# Designing a nanobody against RecX

The target is the regulatory protein RecX from unclassified Acidobacteriota, possibly a single domain of it.

Target sequence: MNEIYGHALKLLSARDYTVAKLREKLEAKFGRVPDEVLDRLIRKRFLDDRRFAENYVDKRKNRGAVALREELLARGVEADLAGEILAGSGWPSLPDAVKAKMNDWNLRAPLQSRDAGRLFRALLRLGYDEDAIREEIERLEQ

Starting nanobody, numbered sequentially along its chain: QVQLVESGGGLVQVGGSLRLSCVVSGSNFRNALVGWYRQAPGKRREMVADISYSGSAEYAGSVKGRFTISRDNAKKTSYLQMNNVKPEDTGVYYCRLLSSTDYWGQGTQVTVSS

Here is the predicted structure of the unmutated complex.
């Protein structure tokens, strides 16, 4: 109990974890881990899956909601919580995302067809609405 | 969608008993404690009890020995058995999912009368 709890505190001092991932890591080192270890960490708010997911997303908004959902699930955030966090996060508007991509890729209006296609696919991957992307890009090709 | 629904509140006489229930849906019930909190008029919401997935319970000093928290993991339900109730137990009782501080039920009113 105290040895496992002490190791959990050491791991948490270095980085944040979800409950599921910390359990997994402790089980890999110690085998069976008493639930009381995780219960204590949860009661003291050393583990908090909402905090984990909010911080994870806040630092990585350049990756888009679709990719971040898969990353949160892979890290042990449950699907409903991941969806809630991503829906509630402040995402760049489509015009702001377009402006950022054009700056990063040194693109200028009017866009050539190759660049318009590349930009369309990138914005679609970030989770923006397809029809909205099409309208914005058509404006930039003119 | 995570939802917590409390039931079982009502009027109870001093010294009497009441059992509250909280049904949790849409959550990772194993990775969470279920807690009961209460708020009297004009006061801050305060912890009453919580219980882990393994059944480890903790209680506020003011209710220890009178209240018993339990959980049925198969039904994703927590119960708060309130015995020997006192006037100071009057308030709105809320269920909380402690893996996230933002998951609260709507509350159920408990009124202790003489």
């Amino acid at each position: 109990m105290n040895e496992i709890y002490g190791h959990a505190l050491k791991l948490l001092s270095a980085r944040d974890y979800t409950v599921a991932k910390l359990r997994e890591k402790l089980e890999a080192k110690f085998g069976r881990v008493p639930d009381e270890v995780l219960d204590r960490l949860i009661r003291k708010r050393f583990l908090d899956d909402r905090r984990f997911a909010e911080n994870y997303v806040d630092k990585r908004k350049n990756r888009g909601a679709v990719a971040l959902r898969e990353e949160l699930l892979a890290r042990g955030v449950e699907a409903d919580l991941a969806g809630e966090i991503l829906a509630g996060s402040g995402w760049p508007s489509l015009p702001d995302a377009v402006k950022a991509k054009m700056n990063d890729w040194n693109l200028r209006a009017p866009l050539q067809s190759r660049d318009a296609g590349r930009l369309f696919r990138a914005l679609l991957r970030l989770g923006y609405d397809e029809d909205a992307i099409r309208e914005e890009i058509e404006r930039l090709e003119q | 969608q995570v939802q917590l629904v409390e039931s079982g509140g009502g009027l109870v006489q001093v010294g009497g008993s009441l059992r509250l229930s909280c049904v949790v849906s849409g959550s990772n019930f194993r990775n969470a404690l279920v807690g009961w909190y209460r708020q009297a008029p004009g006061k801050r919401r305060e912890m009453v009890a919580d219980i882990s997935y393994s059944g480890s319970a903790e209680y506020a000093g003011s209710v220890k020995g009178r209240f018993t928290i339990s959980r049925d993991n198969a039904k994703k339900t927590s119960y708060l058995q309130m015995n020997n109730v006192k006037p100071e137990d009057t308030g709105v009782y809320y269920c909380r999912l402690l893996s996230s501080t933002d998951y609260w039920g709507q509350g159920t009113q408990v009124t202790v009368s003489s």

The structures here are models, so every effect on binding is a prediction rather than a measurement.

## Asparagine 31 to tyrosine

What happens when the nanobody's asparagine 31, in CDR1, becomes tyrosine? The mutant is predicted to bind better and becomes the baseline, the design to beat.

Both side chains rest against the target's Val19, but the pose shifts. The binder's Tyr53 gains hydrogen bonds to target Arg23 and Asp35, while its Arg30 leaves the like-charged Arg23 and meets target Glu78. Backbone hydrogen bonds from binder Gln1 and Asn28 to target Asp80 and Glu78, respectively, disappear. The benefit probably comes from this reseating.

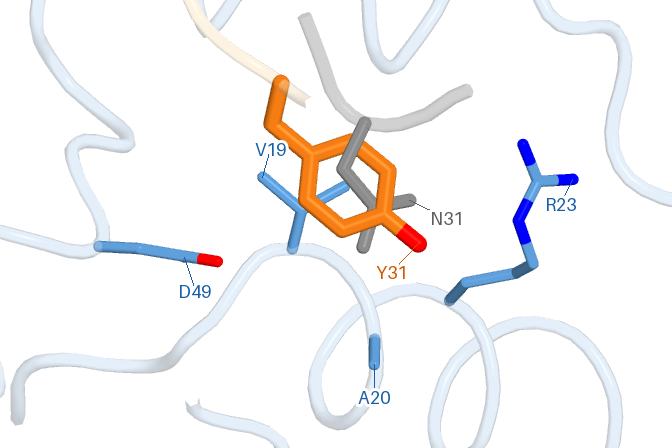
Asparagine 31 (gray) to tyrosine (orange), with target Val19, Ala20, Arg23 and Asp49 in blue. Throughout, dashed lines are the polar contacts of just the one model drawn; the discussion ignores those that don't recur across predictions.

## Leucine 98 to tryptophan

How does CDR3 respond to changing leucine 98 to tryptophan? Predicted binding is about the same, so leucine stays.

Leucine only grazes the target's Arg45, whereas the broad indole ring lies against it. Elsewhere, binder Tyr53 gains contact with target Asp39, but binder Ser100 loses its hydrogen bond to target Glu54. These changes may cancel out.

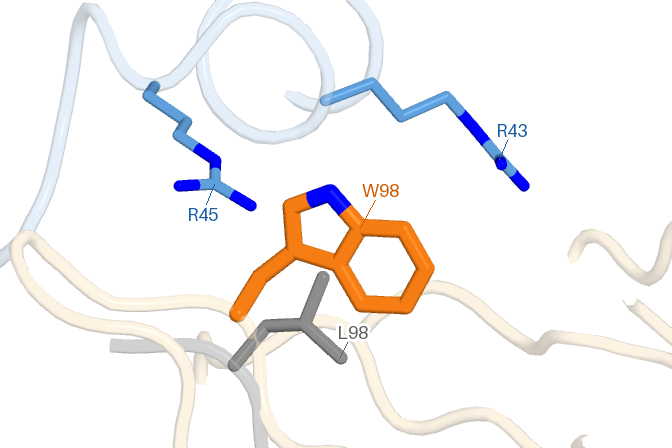
Leucine 98 to tryptophan, beside target Arg43 and Arg45.

## Serine 27 to valine

What does serine 27 to valine do in CDR1? It is expected to reduce affinity sharply and is set aside.

Serine nestles against the target's Asp80 and Leu81 and hydrogen-bonds to Glu84. Valine is branched and has no hydroxyl, which may make it a poor fit among acidic groups. The mutant has no reliable pose, so its own contacts are unknown.

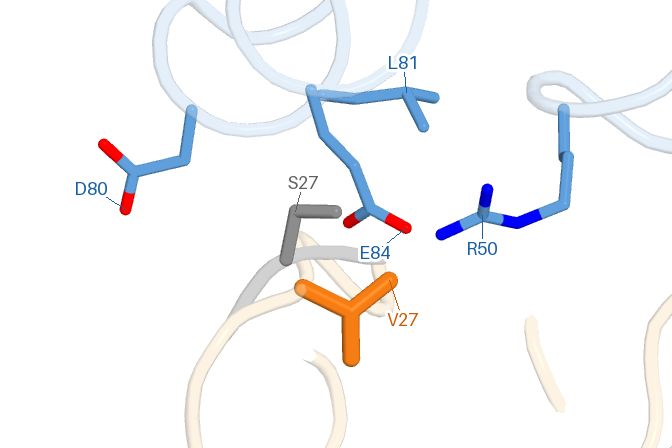
Serine 27 to valine, laid onto the earlier design's pose, with target Arg50, Asp80, Leu81 and Glu84.

## Leucine 98 to glutamine

How does changing leucine 98 to glutamine compare? This mutation is predicted to improve binding and joins the baseline.

Glutamine lies against the target's Arg45 and hydrogen-bonds to the backbone of target Ile42. Tryptophan also packs against Arg45 without a net gain, which suggests that the amide's bond to the backbone is the useful addition.

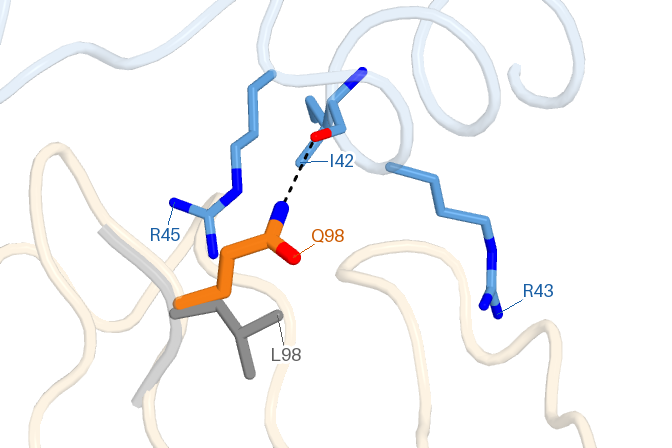
Leucine 98 to glutamine, near target Ile42, Arg43 and Arg45.

## Tyrosine 53 to arginine

In CDR2, what follows from tyrosine 53 to arginine? The result is far inferior by the score, and tyrosine remains.

Tyrosine hydrogen-bonds to the target's Arg23 and Asp35 while its ring rests on Leu38, Asp39 and Ile42. Arginine could in principle pair with the aspartates, but it gives up the ring and may be repelled by Arg23. This is conjecture, since the mutant cannot be placed with confidence.

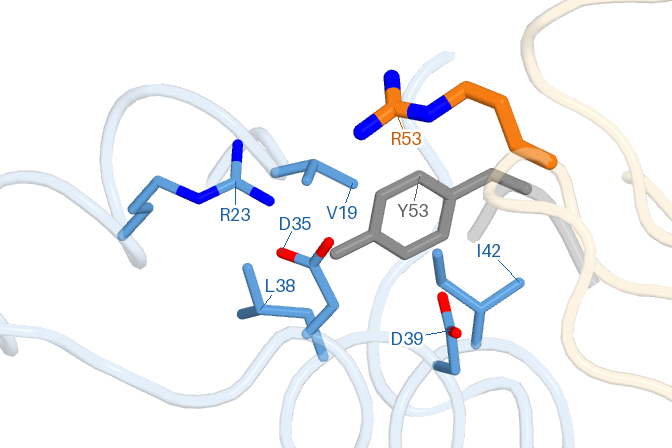
Tyrosine 53 to arginine, with target Val19, Arg23, Asp35, Leu38, Asp39 and Ile42.

## Tyrosine 53 to leucine

And if the mutation is tyrosine 53 to leucine? The nanobody is predicted to bind much worse, leaving the baseline unchanged.

Leucine might suit the target's Leu38 and Ile42, but it cannot replace tyrosine's hydrogen bonds to Arg23 and Asp35. No dependable pose emerges, though the result suggests that hydrophobicity alone is insufficient here.

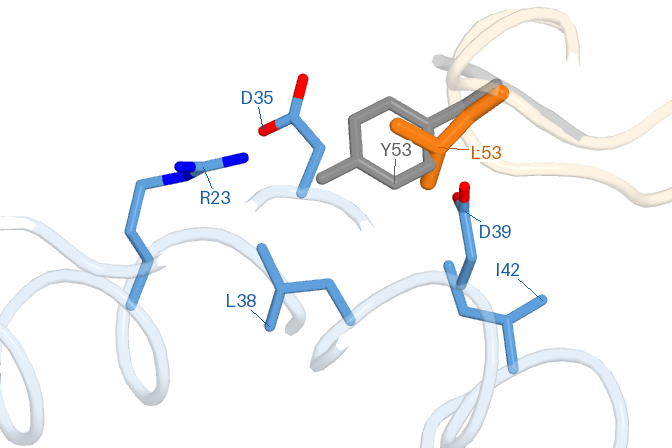
Tyrosine 53 to leucine, among target Arg23, Asp35, Leu38, Asp39 and Ile42.

## Asparagine 28 to glycine

Back in CDR1, what is the effect of asparagine 28 to glycine? This step is expected to enhance affinity and is carried forward.

Asparagine leans on the target's Leu81, while glycine merely brushes target Arg50. Binder Ser99 also switches its hydrogen bond from target Asp48 to Arg50. The contacts do not clearly explain the gain, but glycine's small size and flexible backbone may help the loop settle.

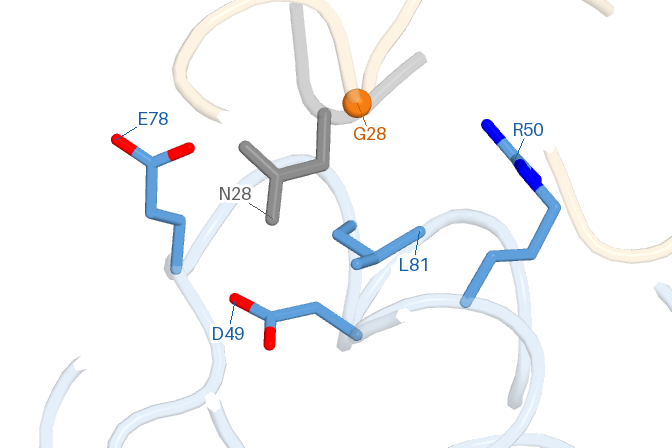
Asparagine 28 to glycine, near target Asp49, Arg50, Glu78 and Leu81.

## Glutamate 58 to arginine

What comes of reversing a CDR2 charge with glutamate 58 to arginine? The two designs are comparable by the score, and the baseline keeps glutamate.

A salt bridge with the target's Arg43 gives way to neighboring positive charges, although the side chains still touch. The bridge apparently contributes little, perhaps because binder Asp50 also pairs with Arg43.

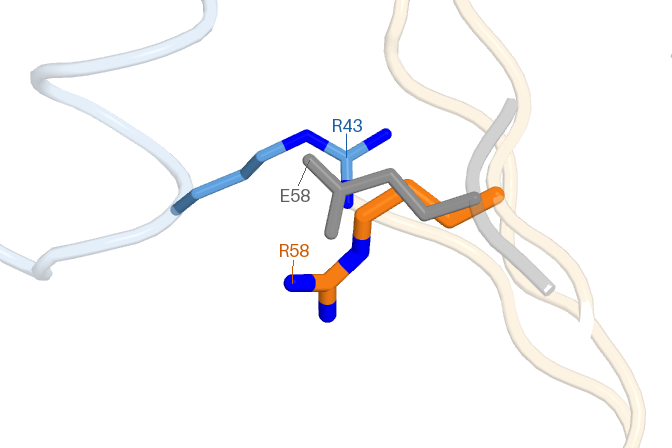
Glutamate 58 to arginine, next to target Arg43.

## Serine 100 to threonine

How does serine 100 to threonine fare in CDR3? Expected affinity hardly moves, and serine is retained.

Both residues hydrogen-bond through their backbone to the target's Asp48. Threonine gives up serine's contact with target Arg51 and its bond to Glu54, bonding its hydroxyl to Asp48 instead. Binder Ser99 also lets go of target Arg50. The preserved backbone bond may matter more than these details.

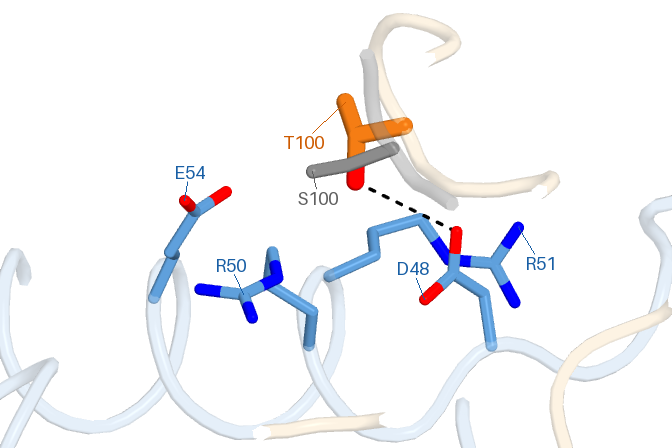
Serine 100 to threonine, with target Asp48, Arg50, Arg51 and Glu54.

## Serine 27 to glutamine

Where does serine 27 to glutamine lead? It is predicted to impair binding, so the baseline holds.

By this step, serine hydrogen-bonds to the target's Arg50 and Glu84 through both backbone and side chain. Glutamine keeps the backbone bonds and the packing against Asp80, Leu81 and Glu84, but loses the side-chain bonds. The link from binder Ser99 to target Arg50 also goes. Together with valine, this suggests a site suited to a short hydroxyl-bearing side chain.

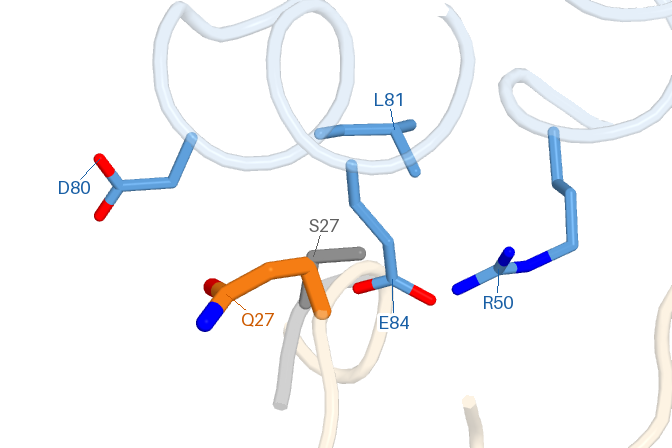
Serine 27 to glutamine, beside target Arg50, Asp80, Leu81 and Glu84.

## Glycine 28 to aspartate

What if glycine 28 becomes aspartate? Predicted binding is far worse, and glycine stays.

Where glycine only skims the target's Arg50, aspartate forms a salt bridge with it and touches Leu81. However, Arg50 loses its hydrogen bond to the backbone of binder Ser27 and its contact with binder Tyr103. The new bridge seems to disrupt more valuable interactions. Aspartate and asparagine both trail glycine, consistent with a loop that prefers no side chain here.

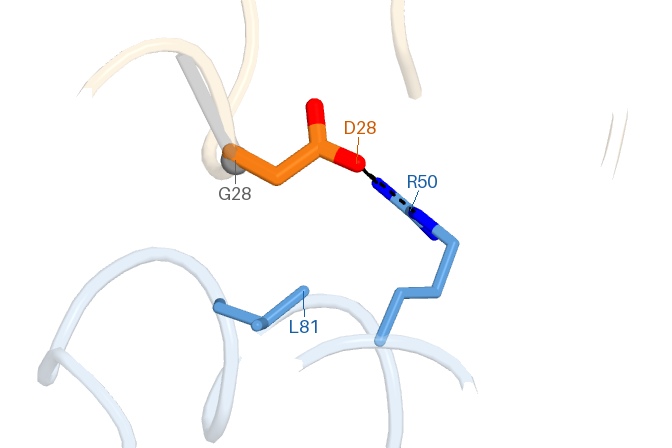
Glycine 28 to aspartate, with target Arg50 and Leu81.

## Tyrosine 31 to aspartate

What does the model make of tyrosine 31 to aspartate? A large reduction in affinity is expected, so the mutation is dropped.

Aspartate still touches the target's Val19 but brings negative charge close to target Asp49. Binder Arg30 gains a salt bridge with Asp49 and a hydrogen bond to the backbone of target Gly76, without offsetting the loss. Repulsion and removal of the ring are both plausible causes, given that neutral asparagine also trails tyrosine.

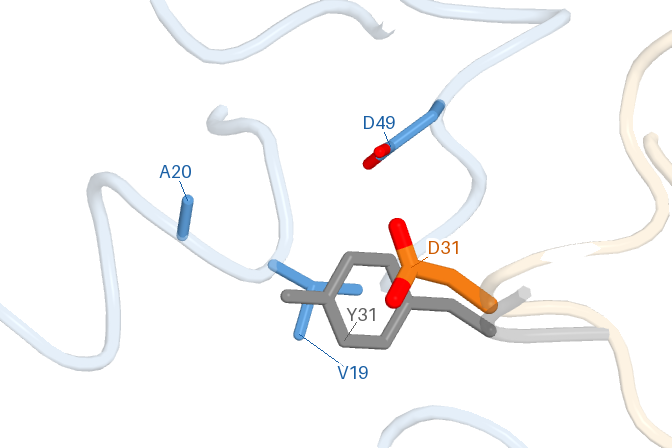
Tyrosine 31 to aspartate, near target Val19, Ala20 and Asp49.

## Tyrosine 53 to asparagine

How does tyrosine 53 to asparagine turn out? The mutant is inferior by the score and is not adopted.

Asparagine only grazes the target's Asp39 and Ile42, losing tyrosine's hydrogen bonds to Arg23 and Asp35 and its packing on Leu38 and Ile42. Considering arginine and leucine too, the site appears to need tyrosine's combination of reach, ring and hydroxyl.

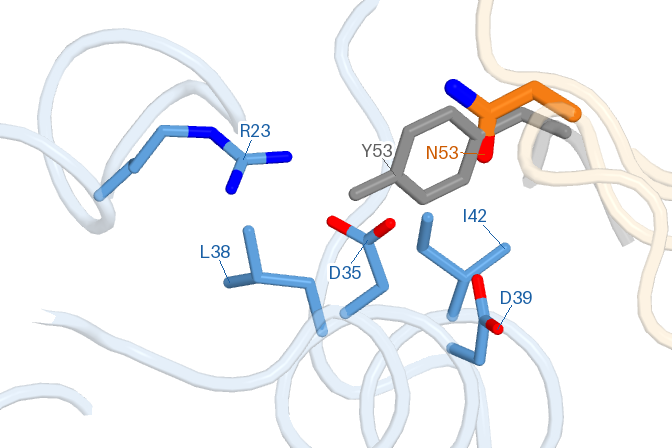
Tyrosine 53 to asparagine, with target Arg23, Asp35, Leu38, Asp39 and Ile42.

## Glutamate 58 to tryptophan

What changes with glutamate 58 to tryptophan? The design is predicted to bind about as well, and glutamate stays in place.

Tryptophan loses the salt bridge and makes only glancing contact with the target's Arg43. Since acidic, basic and aromatic residues perform alike, this position probably carries little of the interface.

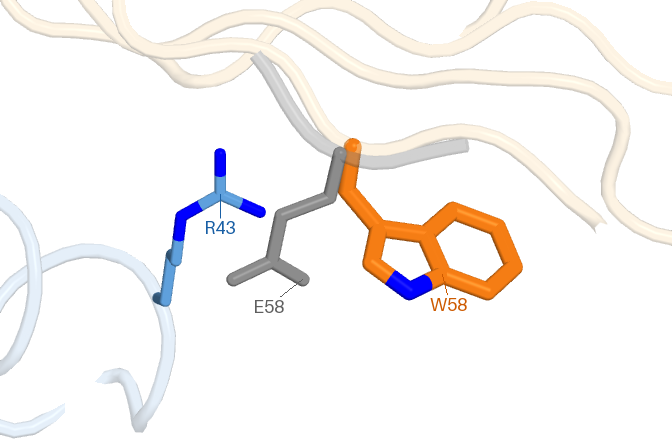
Glutamate 58 to tryptophan, beside target Arg43.

## Aspartate 50 to serine

What about aspartate 50 to serine, also in CDR2? No clear change in affinity is expected, so the baseline stands.

The salt bridge to the target's Arg43 becomes a hydrogen bond. A neutral polar partner seems sufficient, at least with binder Glu58 present. No step removes both acids together.

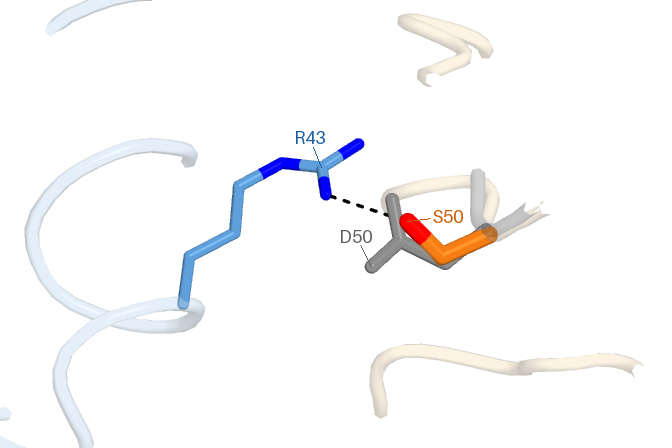
Aspartate 50 to serine, next to target Arg43.

## Serine 100 to asparagine

How does serine 100 to asparagine measure up? It is level with the baseline by the score and is not kept.

Asparagine preserves the backbone bond to the target's Asp48 and the contact with Arg51. Serine's bond to target Glu54 disappears, as does binder Ser99's bond to target Arg50. As with threonine, those bonds appear dispensable.

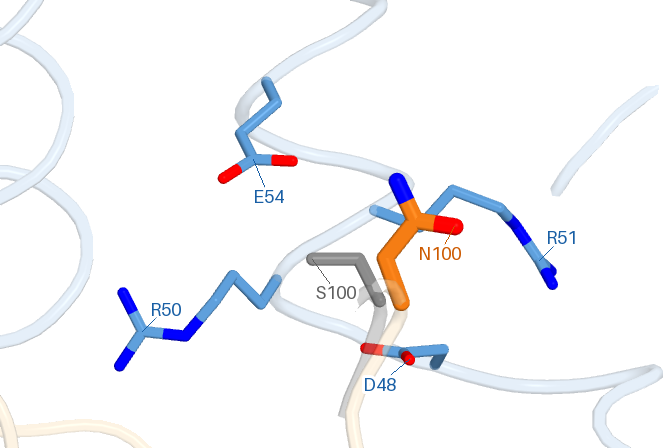
Serine 100 to asparagine, with target Asp48, Arg50, Arg51 and Glu54.

## The resulting design

The best design combines asparagine 31 to tyrosine, leucine 98 to glutamine and asparagine 28 to glycine. It is predicted to bind far better than the starting nanobody, with a confidently modeled interface.

Final sequence: QVQLVESGGGLVQVGGSLRLSCVVSGSGFRYALVGWYRQAPGKRREMVADISYSGSAEYAGSVKGRFTISRDNAKKTSYLQMNNVKPEDTGVYYCRLQSSTDYWGQGTQVTVSS

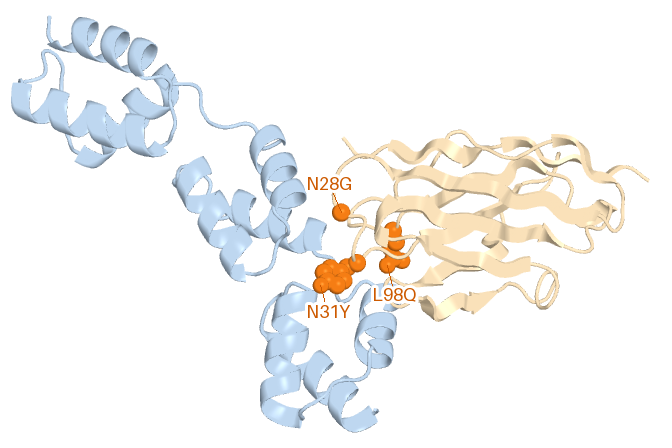
The whole final complex, with the target in pale blue, the binder in pale orange and side chains that differ from the start as orange spheres.

## What RecX wants from a binder

In CDR1, the predictions favor a small hydroxyl at binder position 27, facing target Arg50 and Glu84, followed by glycine at 28 and tyrosine at 31 against target Val19. In CDR2, they favor tyrosine at 53, which bonds to target Arg23 and Asp35 while covering Leu38 and Ile42. In CDR3, they favor glutamine at 98, reaching the backbone of target Ile42.

Binder positions 50, 58 and 100 tolerate the single substitutions tried. The predictions argue against enlarging Ser27, replacing Tyr53, or putting aspartate at 28 or 31. Although this target surface is rich in charge, they favor well-placed hydrogen bonds and a close fit over simply adding salt bridges.